# Binder residues against an ATP-binding cassette domain-containing protein from *Enterococcus faecium*

The target is an ATP-binding cassette domain-containing protein from *Enterococcus faecium*.

Target sequence: MKICSNEKIAIVGASGSGKSTLLKIISCLYKPTSGEIYYDYLNVKDVRLHDLREHIGIVLQENVLFNGTFKENILMGRKYSDEEIMESIKVANLEELLSSFPLGLETRISESGHNLSGGQRQKTSIARTIISDPKIIFMDEPTSALDNISEKIVMNNLFKVCSTMIVVAHRLSMIQHFHKIIVMDHGRIVAIGTHRELIENSFYYKKLYEKNEKE

Starting binder design: MTYYFEVEGAESAYGVKAGGLVFLFAVVDDDLYLEIIPDPENTLTKEDMKKQMEEFVEEIERER

The two are predicted to dock like this:
């Protein structure tokens, strides 16, 4: 099976193998150089890896917010217009939160983000990541702390604006909207297909999906 | 592990093995493309991945 550009891919399974896979990809792409250049007959410089990283977005399950303004937490030292900031806020479904802030974008986020719910922190991390309009986005349970309505809004927005999206998903409520699903168990691939194909052809996936619906 | 390839038609071509999957990244005309290939038994060699990358880049060029 091959996965092409503009596809929405889910990695699922009960074992945490999807998360481990994602972390390994991140480790390989963001390896500390320490001045080290990998030598190969054809590629003695790692300069192209920097260009690759500029096109990749990563949303982790644990969403660390820093002391600073709401705007600073989205920008992370990068330069974007107010229009670009507002678009990222809209995609992440943060407009209501922003309207509740006494100083709007300049509202200060308390230490470790205690003034925000887990879901609000997840949405902020999404806005931070999508503002750069990355070509490929890797996400680890990006909506795990959201209620069902918020999850639907955020995921529908992401499906519309993101080019290639790989999501490690524990909640399977939106799984039918992915183009391909990779089912993993204990570091091994057990099935690959669409939701429809997997429900019919994979007992493991069917059990996983049915268990998830009862939660 | 990251694998680097020289492939006609691509400015850059990289492979990453993780979780029984091979992630192939190609930069073509300043755009980034990704192909994911299952390799559950970890049997694909660098040479195998290069052939897959060559096919992928040809596909990208045809579909542009």
């Amino acid at each position: 099976m091959k996965i092409c550009s503009n596809e929405k891919i889910a990695i699922v399974g009960a074992s945490g193998s999807g998360k481990s896979t994602l972390l390994k990809i991140i480790s390989c792409l963001y390896k500390p150089t320490s001045g080290e250049i990998y030598y190969d007959y054809l590629n003695v410089k790692d300069v192209r890896l920097h260009d690759l990283r500029e096109h990749i977005g990563i949303v982790l399950q644990e969403n660390v917010l820093f002391n600073g303004t709401f705007k600073e937490n989205i920008l992370m030292g990068r330069k974007y217009s107010d229009e670009e900031i507002m678009e990222s806020i809209k995609v992440a479904n943060l407009e209501e939160l922003l309207s509740s802030f006494p100083l709007g974008l300049e509202t200060r986020i308390s230490e470790s983000g205690h003034n925000l719910s887990g879901g609000q922190r997840q949405k902020t991390s999404i806005a931070r990541t999508i503002i750069s309009d990355p070509k490929i986005i890797f996400m680890d349970e990006p909506t795990s702390a959201l209620d069902n309505i918020s999850e639907k809004i955020v995921m529908n927005n992401l499906f519309k604006v993101c080019s290639t999206m790989i999501v490690v998903a524990h909640r399977l409520s939106m799984i039918q909207h992915f183009h391909k699903i990779i089912v993993m168990d204990h570091g091994r691939i057990v099935a690959i297909g669409t939701h429809r194909e997997l429900i019919e052809n994979s007992f493991y996936y069917k059990k996983l999906y049915e268990k998830n619906e009862k939660e | 592990m990251t694998y680097y390839f020289e492939v006609e038609g691509a400015e850059s071509a990289y492979g990453v093995k993780a979780g029984g999957l091979v992630f192939l990244f190609a930069v073509v005309d300043d755009d980034l493309y990704l192909e994911i290939i299952p390799d559950p038994e970890n049997t694909l060699t660098k040479e195998d991945m290069k052939k897959q990358m060559e096919e992928f880049v040809e596909e990208i060029e045809r579909e542009r």

Every structure and every outcome described here was computed; none was measured in a laboratory.

## D31T

The first variant changed the starting design, which served as the first working design. D31, on the binder's fourth strand, formed a salt bridge with the target's K135. The swap put a threonine there, and the variant ranked worse, so D31 stayed. Its modelled placement was too uncertain for new contacts to be read. The likely cost was the lost negative charge, since the shorter, neutral threonine cannot pair with a lysine.

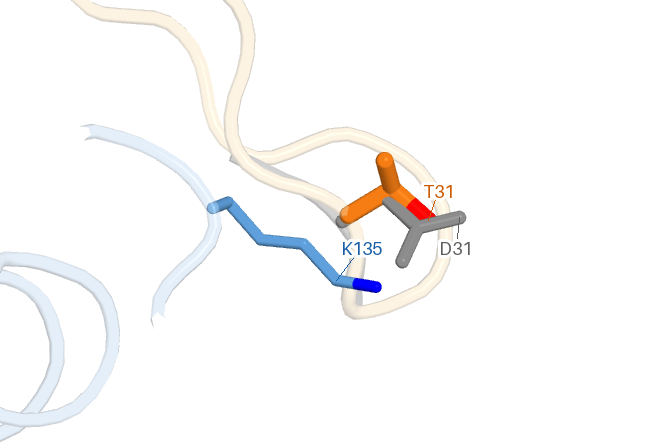
Close-up of D31T beside the target's K135, with the old side chain in gray, the new one in orange and the target's residue in blue. Throughout, dashed lines are the polar contacts of just the one model drawn; only those that persist from model to model count as bonds in the text.

## F23Y

F23 sits on the binder's third strand, where its ring packed against T21 and I25 of the target. Tyrosine keeps the ring and adds a hydroxyl. This variant was predicted to bind worse than the working design, and the phenylalanine was retained. No reliable pose came with it, so the hydroxyl's surroundings are unknown. One plausible reason is that a polar group was poorly suited to a spot next to the greasy I25.

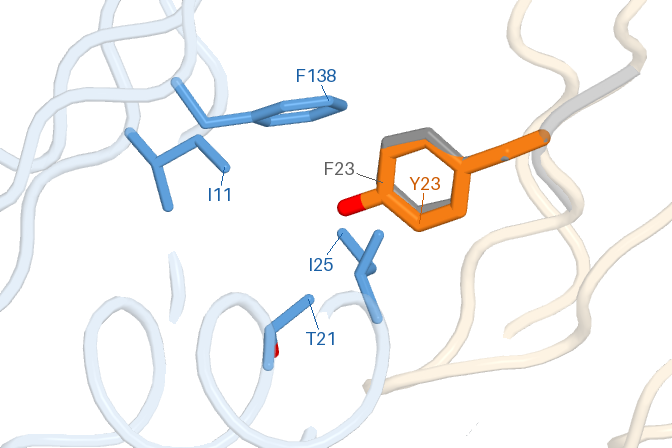
Close-up of F23Y, laid onto the earlier design's pose, with the target's I11, T21, I25 and F138.

## F25L

Two residues along the same strand, F25 reached a greasy patch of the target made by L29, L52, I136 and F138. The swap to leucine kept the side chain oily but took away its aromatic ring. Predicted affinity fell, and the working design was left unchanged. The model gave no dependable view of the new contacts. A likely explanation is that leucine was too small to cover the patch as the ring had.

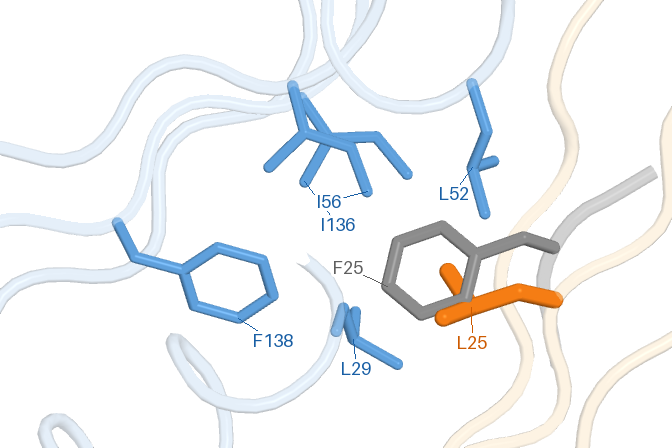
Close-up of F25L with the target's L29, L52, I56, I136 and F138.

## Q52F

Q52 lies on the binder's helix, and in the working design it made only faint contact with the target's K2. Phenylalanine replaced a polar side chain with a large aromatic one. The variant ranked level with the working design, which was kept. F52 found no lasting contact on the target, which fits the lack of change: little was there to lose, and nothing was gained.

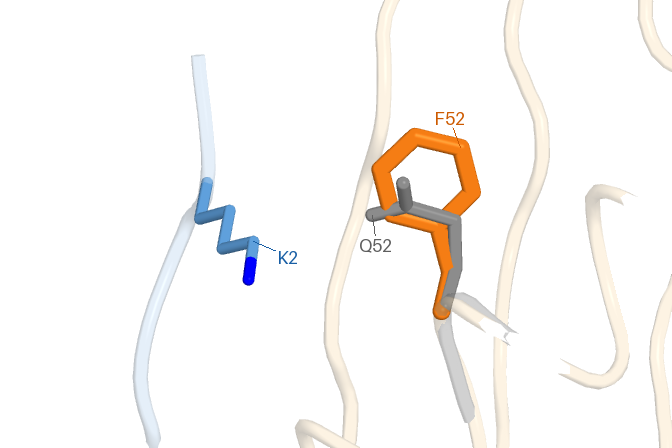
Close-up of Q52F near the target's K2.

## L34P, E41L and K50Q

This variant carried three swaps. L34, on the fourth strand, packed on the target's I136; E41, in a loop, formed a salt bridge with R188; K50, on the helix, had no steady contact. Together, the swaps to proline, leucine and glutamine gave a predicted loss in affinity, and none was carried forward. The new pose was not clear enough to interpret. Losing the negative charge opposite R188 may have contributed, but the three effects cannot be separated.

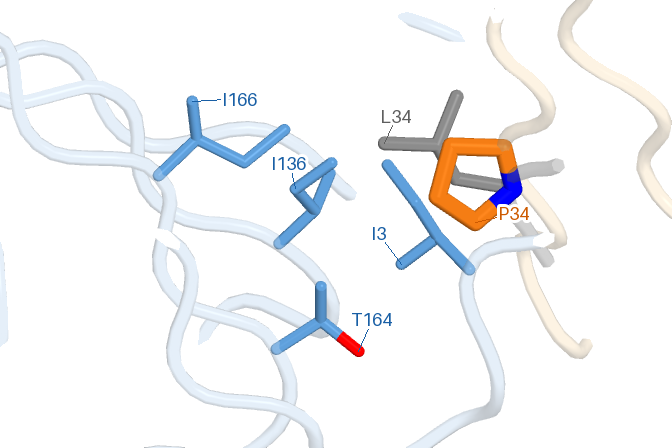
Close-up of L34P with the target's I3, I136, T164 and I166.

## L32R

L32, on the fourth strand, packed against five target residues: L52, H55, I56, K135 and I136. Arginine brought a longer side chain with a positive charge. The variant ranked worse than the working design, and L32 remained. Its position on the target could not be modelled with confidence. The probable problem was charge: arginine suits neither the greasy L52, I56 and I136 nor the like-charged K135.

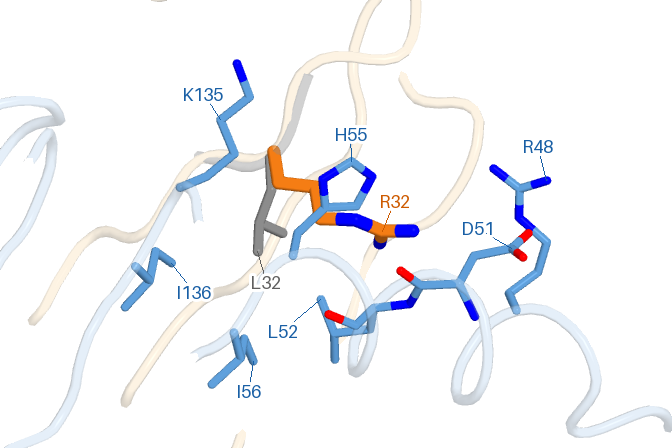
Close-up of L32R, laid onto the earlier design's pose, with the target's R48, D51, L52, H55, I56, K135 and I136.

## D30Q

D30, in the loop before the fourth strand, only grazed the target's H55. Glutamine removed its charge and lengthened it slightly. Predicted affinity was essentially unchanged, and the swap was not adopted. Q30 touched H55 just as lightly. Elsewhere, the salt bridge between the binder's E55 and the target's K2 disappeared, apparently without consequence. The side chain probably mattered little because it was hardly engaged before or after.

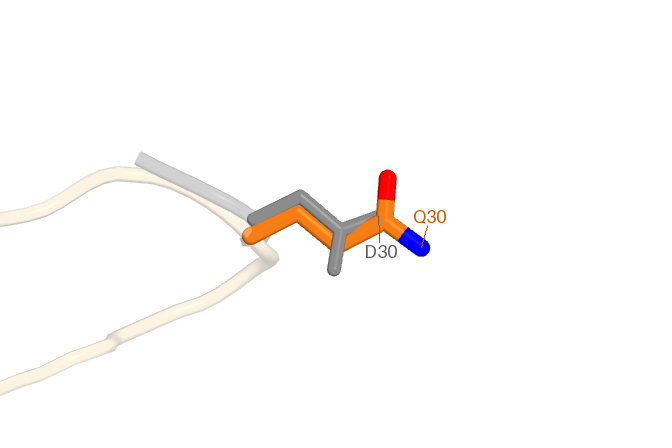
Close-up of D30Q, where no target residue lies close enough to be drawn.

## T2R, Y14L and E35Q

Three swaps came together here. T2, on the first strand, hydrogen-bonded to the backbone of the target's C28. Y14, on the second, packed on R48, L49 and L52 and hydrogen-bonded to the backbone of L49. E35, on the fourth, packed on K2 and formed a salt bridge with it.

The variant was predicted to bind better and became the working design. R2 hydrogen-bonded to the backbone of C28 and K31 and to T33, and packed on L49, although it sat near the like-charged R53. L14 kept L49 and L52 but lost R48 and the hydrogen bond; Q35 still packed on K2 without the salt bridge. Y4 of the binder also gained contacts with T33 and L49. Arginine's greater reach may have helped, but no single swap can be credited.

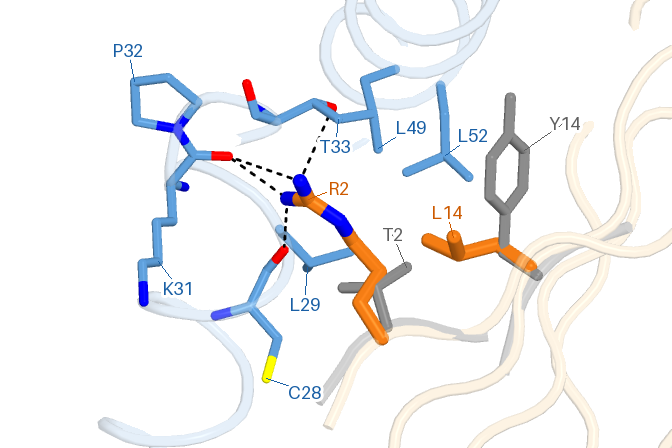
Close-up of T2R and Y14L with the target's C28, L29, K31, P32, T33, L49 and L52.

## E11D, L21A and F23L

The next variant shortened three side chains. E11, on the second strand, barely met the target's R48. On the third strand, L21 packed on I182 and I189, and F23 packed on I25. With aspartate, alanine and leucine in their places, the variant ranked far worse, and the working design stood. No trustworthy pose was available. Reduced greasy bulk at positions 21 and 23 is a reasonable suspect, though the shares of the three swaps remain unknown.

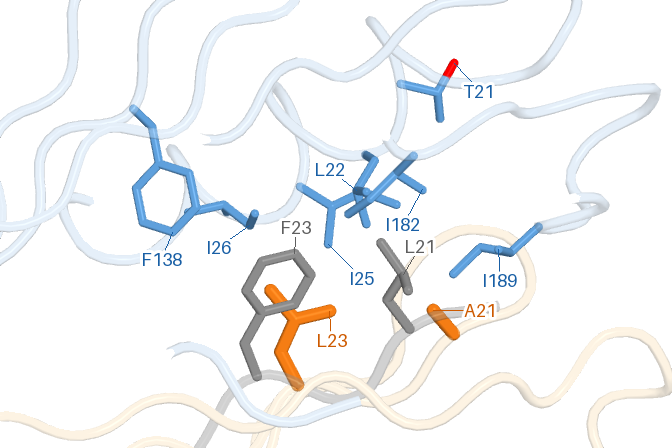
Close-up of L21A and F23L with the target's T21, L22, I25, I26, F138, I182 and I189.

## G19D

G19 sits in the loop between the second and third strands. Having no side chain, it made only slight contact with the target's T21, M184, G187 and I189. Aspartate added a short, negatively charged group. Predicted affinity rose by a large margin, and D19 entered the working design. It hydrogen-bonded to T21, formed a salt bridge with K24, and packed on both and on G187. Nearby, V16 and A18 of the binder gained packing on I25, and V16 also reached L29, while Y4 lost its hydrogen bond to T33. The likely benefit was a polar side chain where the glycine had offered none.

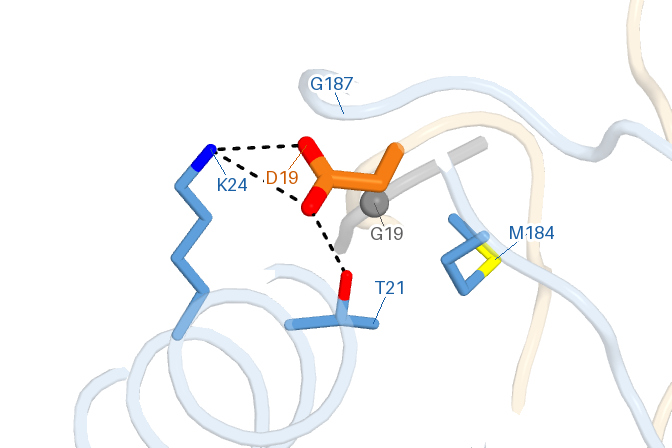
Close-up of G19D with the target's T21, K24, M184 and G187.

## F25V

Position 25 was then tried with valine, smaller still than the leucine tested earlier. F25 again packed on the target's L29, L52, I136 and F138. The variant was predicted to bind far worse, and the phenylalanine stayed. V25 kept only L52, while the binder's L14 lost L49 and V16 lost I25. As with leucine, the probable cause was too little bulk to fill this greasy patch.

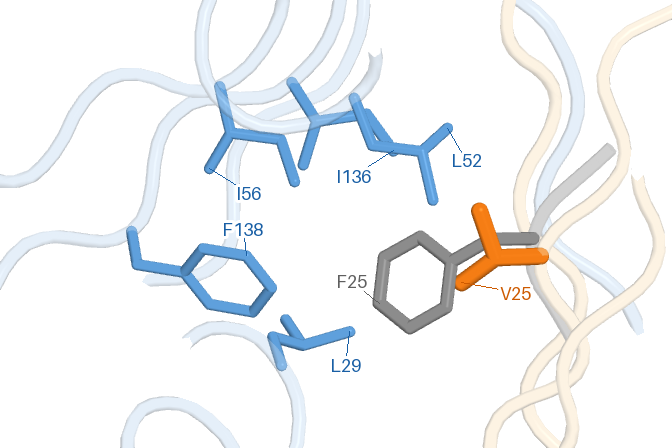
Close-up of F25V with the target's L29, L52, I56, I136 and F138.

## Y4A

Y4, on the first strand, packed on the target's K45 and L49. Alanine cut the side chain back to a single methyl group. The result was a ranking on a par with the working design, and the swap was not taken up. A4 still packed on K45 but no longer on L49. The aromatic ring therefore seemed to add little to predicted binding here.

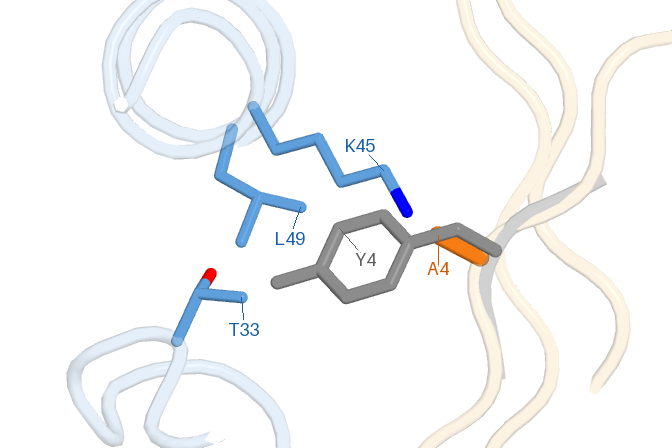
Close-up of Y4A with the target's T33, K45 and L49.

## Q52E

By this stage Q52, on the helix, hydrogen-bonded to the target's K2. Glutamate is similar in size but carries a negative charge. Predicted affinity held steady, and Q52 was kept. E52 formed a salt bridge with K2 in place of the hydrogen bond. One polar contact had simply replaced another, which may be why little changed.

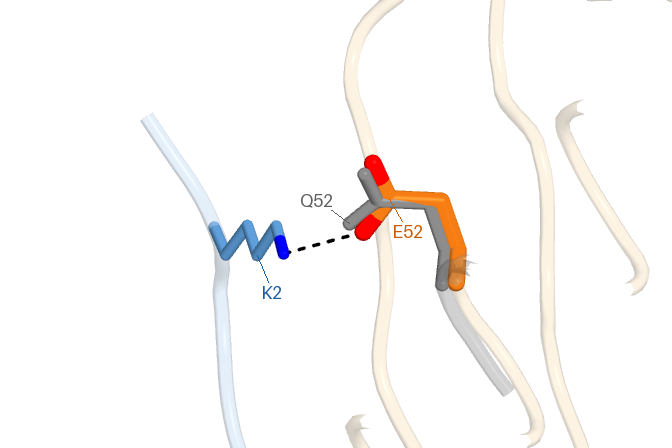
Close-up of Q52E with the target's K2.

## E6D

E6, in the loop after the first strand, formed a salt bridge with the target's R48. Aspartate has the same charge on a shorter side chain. This variant was predicted to bind about as well as the working design, which did not change. D6 made no steady contact with the target, probably because it was too short to reach R48. That salt bridge thus appeared dispensable in the model.

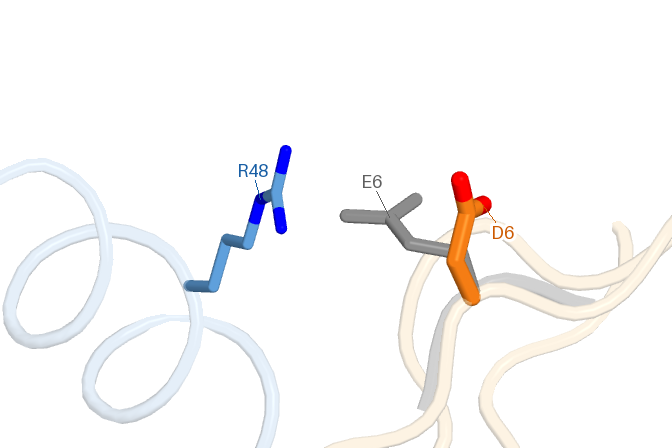
Close-up of E6D with the target's R48.

## Y4I, D19N and D30N

This variant combined three swaps. Y4 packed on the target's K45 and L49; D19 held T21 and K24 through polar contacts and also packed on G187; D30 lightly touched H55. The combination ranked about the same, and none of it was carried forward.

I4 kept both of Y4's contacts. N19 lost the salt bridge with K24 but hydrogen-bonded to S20, T21 and K24, while the backbone of N30 hydrogen-bonded to H55. V16 and A18 of the binder lost their packing on I25. Asparagine's polarity may have made up for the missing charge, though opposing effects among the three swaps could also have cancelled out.

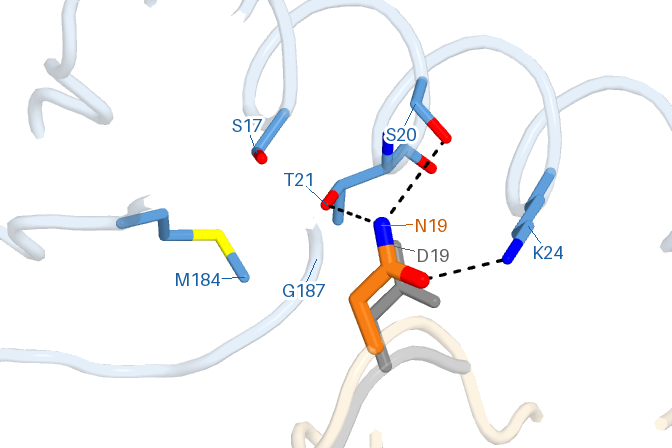
Close-up of D19N with the target's S17, S20, T21, K24, M184 and G187.

## V27L

V27, on the third strand, packed on the target's L52. Leucine is also greasy, but slightly larger. The variant ranked better, and L27 joined the working design. The new side chain packed on D51 and H55 instead of L52, while F25 of the binder gained I56 and Y4 gained R48. The extra size probably helped it reach these neighbors.

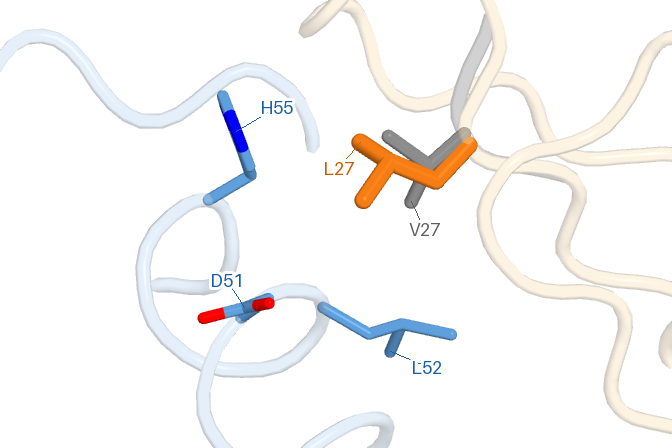
Close-up of V27L with the target's D51, L52 and H55.

## L14F

L14, on the second strand, packed on the target's L49 and L52. Phenylalanine offered a bulkier, aromatic side chain. A large predicted loss followed, and the leucine was retained. F14 packed on L29 and L52 but gave up L49, and the binder's Y4 and F25 each lost a contact. The ring may have been too bulky for this spot, but the contacts alone do not account for so large a drop.

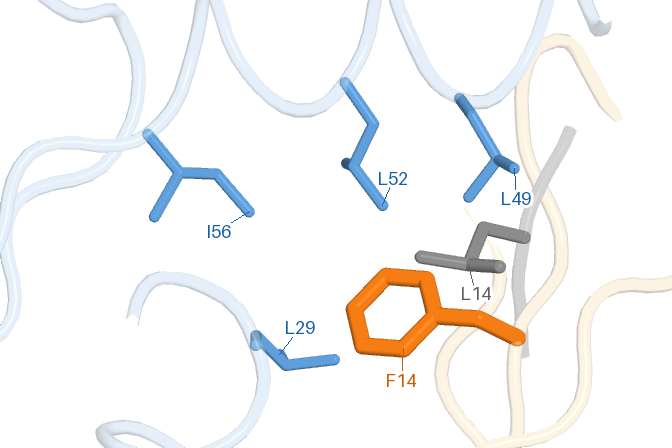
Close-up of L14F with the target's L29, L49, L52 and I56.

## E6Y, G20M and E55D

The last variant held three swaps. E6 formed a salt bridge with the target's R48, G20 lightly touched I189 from its loop, and E55, on the helix, made slight contact with K2. With tyrosine, methionine and aspartate there, predicted affinity was far lower, and the working design stayed as it was. The pose was too unsure to show why. Losing the salt bridge to R48 is an unlikely sole cause, since E6D had lost it without harm; added bulk at positions 6 and 20 is possible, but untested separately.

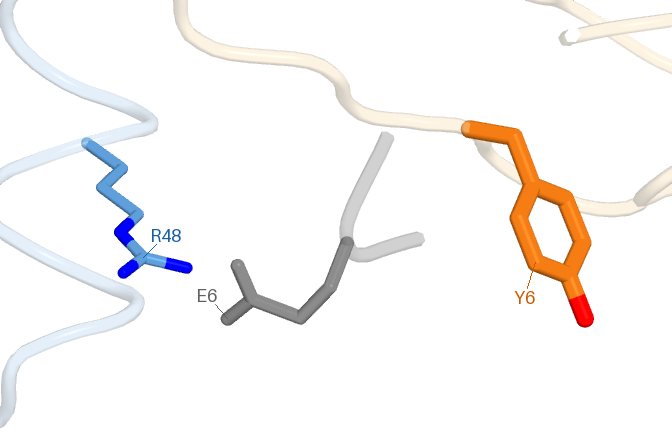
Close-up of E6Y, laid onto the earlier design's pose, with the target's R48.

## The best design

The V27L variant finished as the best design, ranking far better than the start. It carried T2R, Y14L, E35Q, G19D and V27L.

Final binder design: MRYYFEVEGAESALGVKADGLVFLFALVDDDLYLQIIPDPENTLTKEDMKKQMEEFVEEIERER

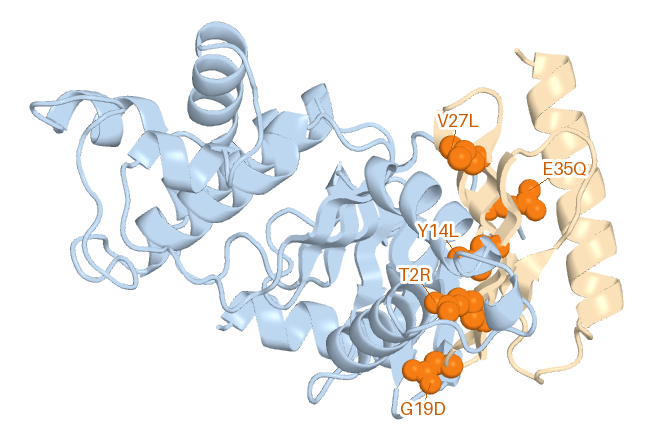
The whole final complex, with the target in pale blue, the binder in pale orange and the side chains that differ from the start as orange spheres.

## What this target wants from a binder

The predictions favor a greasy core on the binder's third and fourth strands. Position 25 wants a full aromatic ring against the target's L29, I56, I136 and F138, since both leucine and valine ranked worse. Position 23 also favors phenylalanine: tyrosine ranked worse, and leucine did so in a combination. L32 suits the patch around L52, I56 and I136, where a positive charge should be avoided. L27 was favored over valine, and L14 over phenylalanine. L21 packs on I182 and I189, but its value was tested only alongside other swaps.

Around this core, the predictions favor selected polar contacts. Position 31 wants a negative charge facing K135. Position 19 wants a polar side chain that can engage T21 and K24; aspartate brought the large gain, and asparagine may serve, though it was tried only with other swaps. Arginine at position 2 looks promising for its hydrogen bonds near C28 and K31, with the same reservation.

Not every contact earns its place. Changes at positions 4, 6 and 52 could remove or replace contacts with little predicted effect, so effort there seems less rewarding than protecting the greasy core and the polar contacts at positions 19 and 31.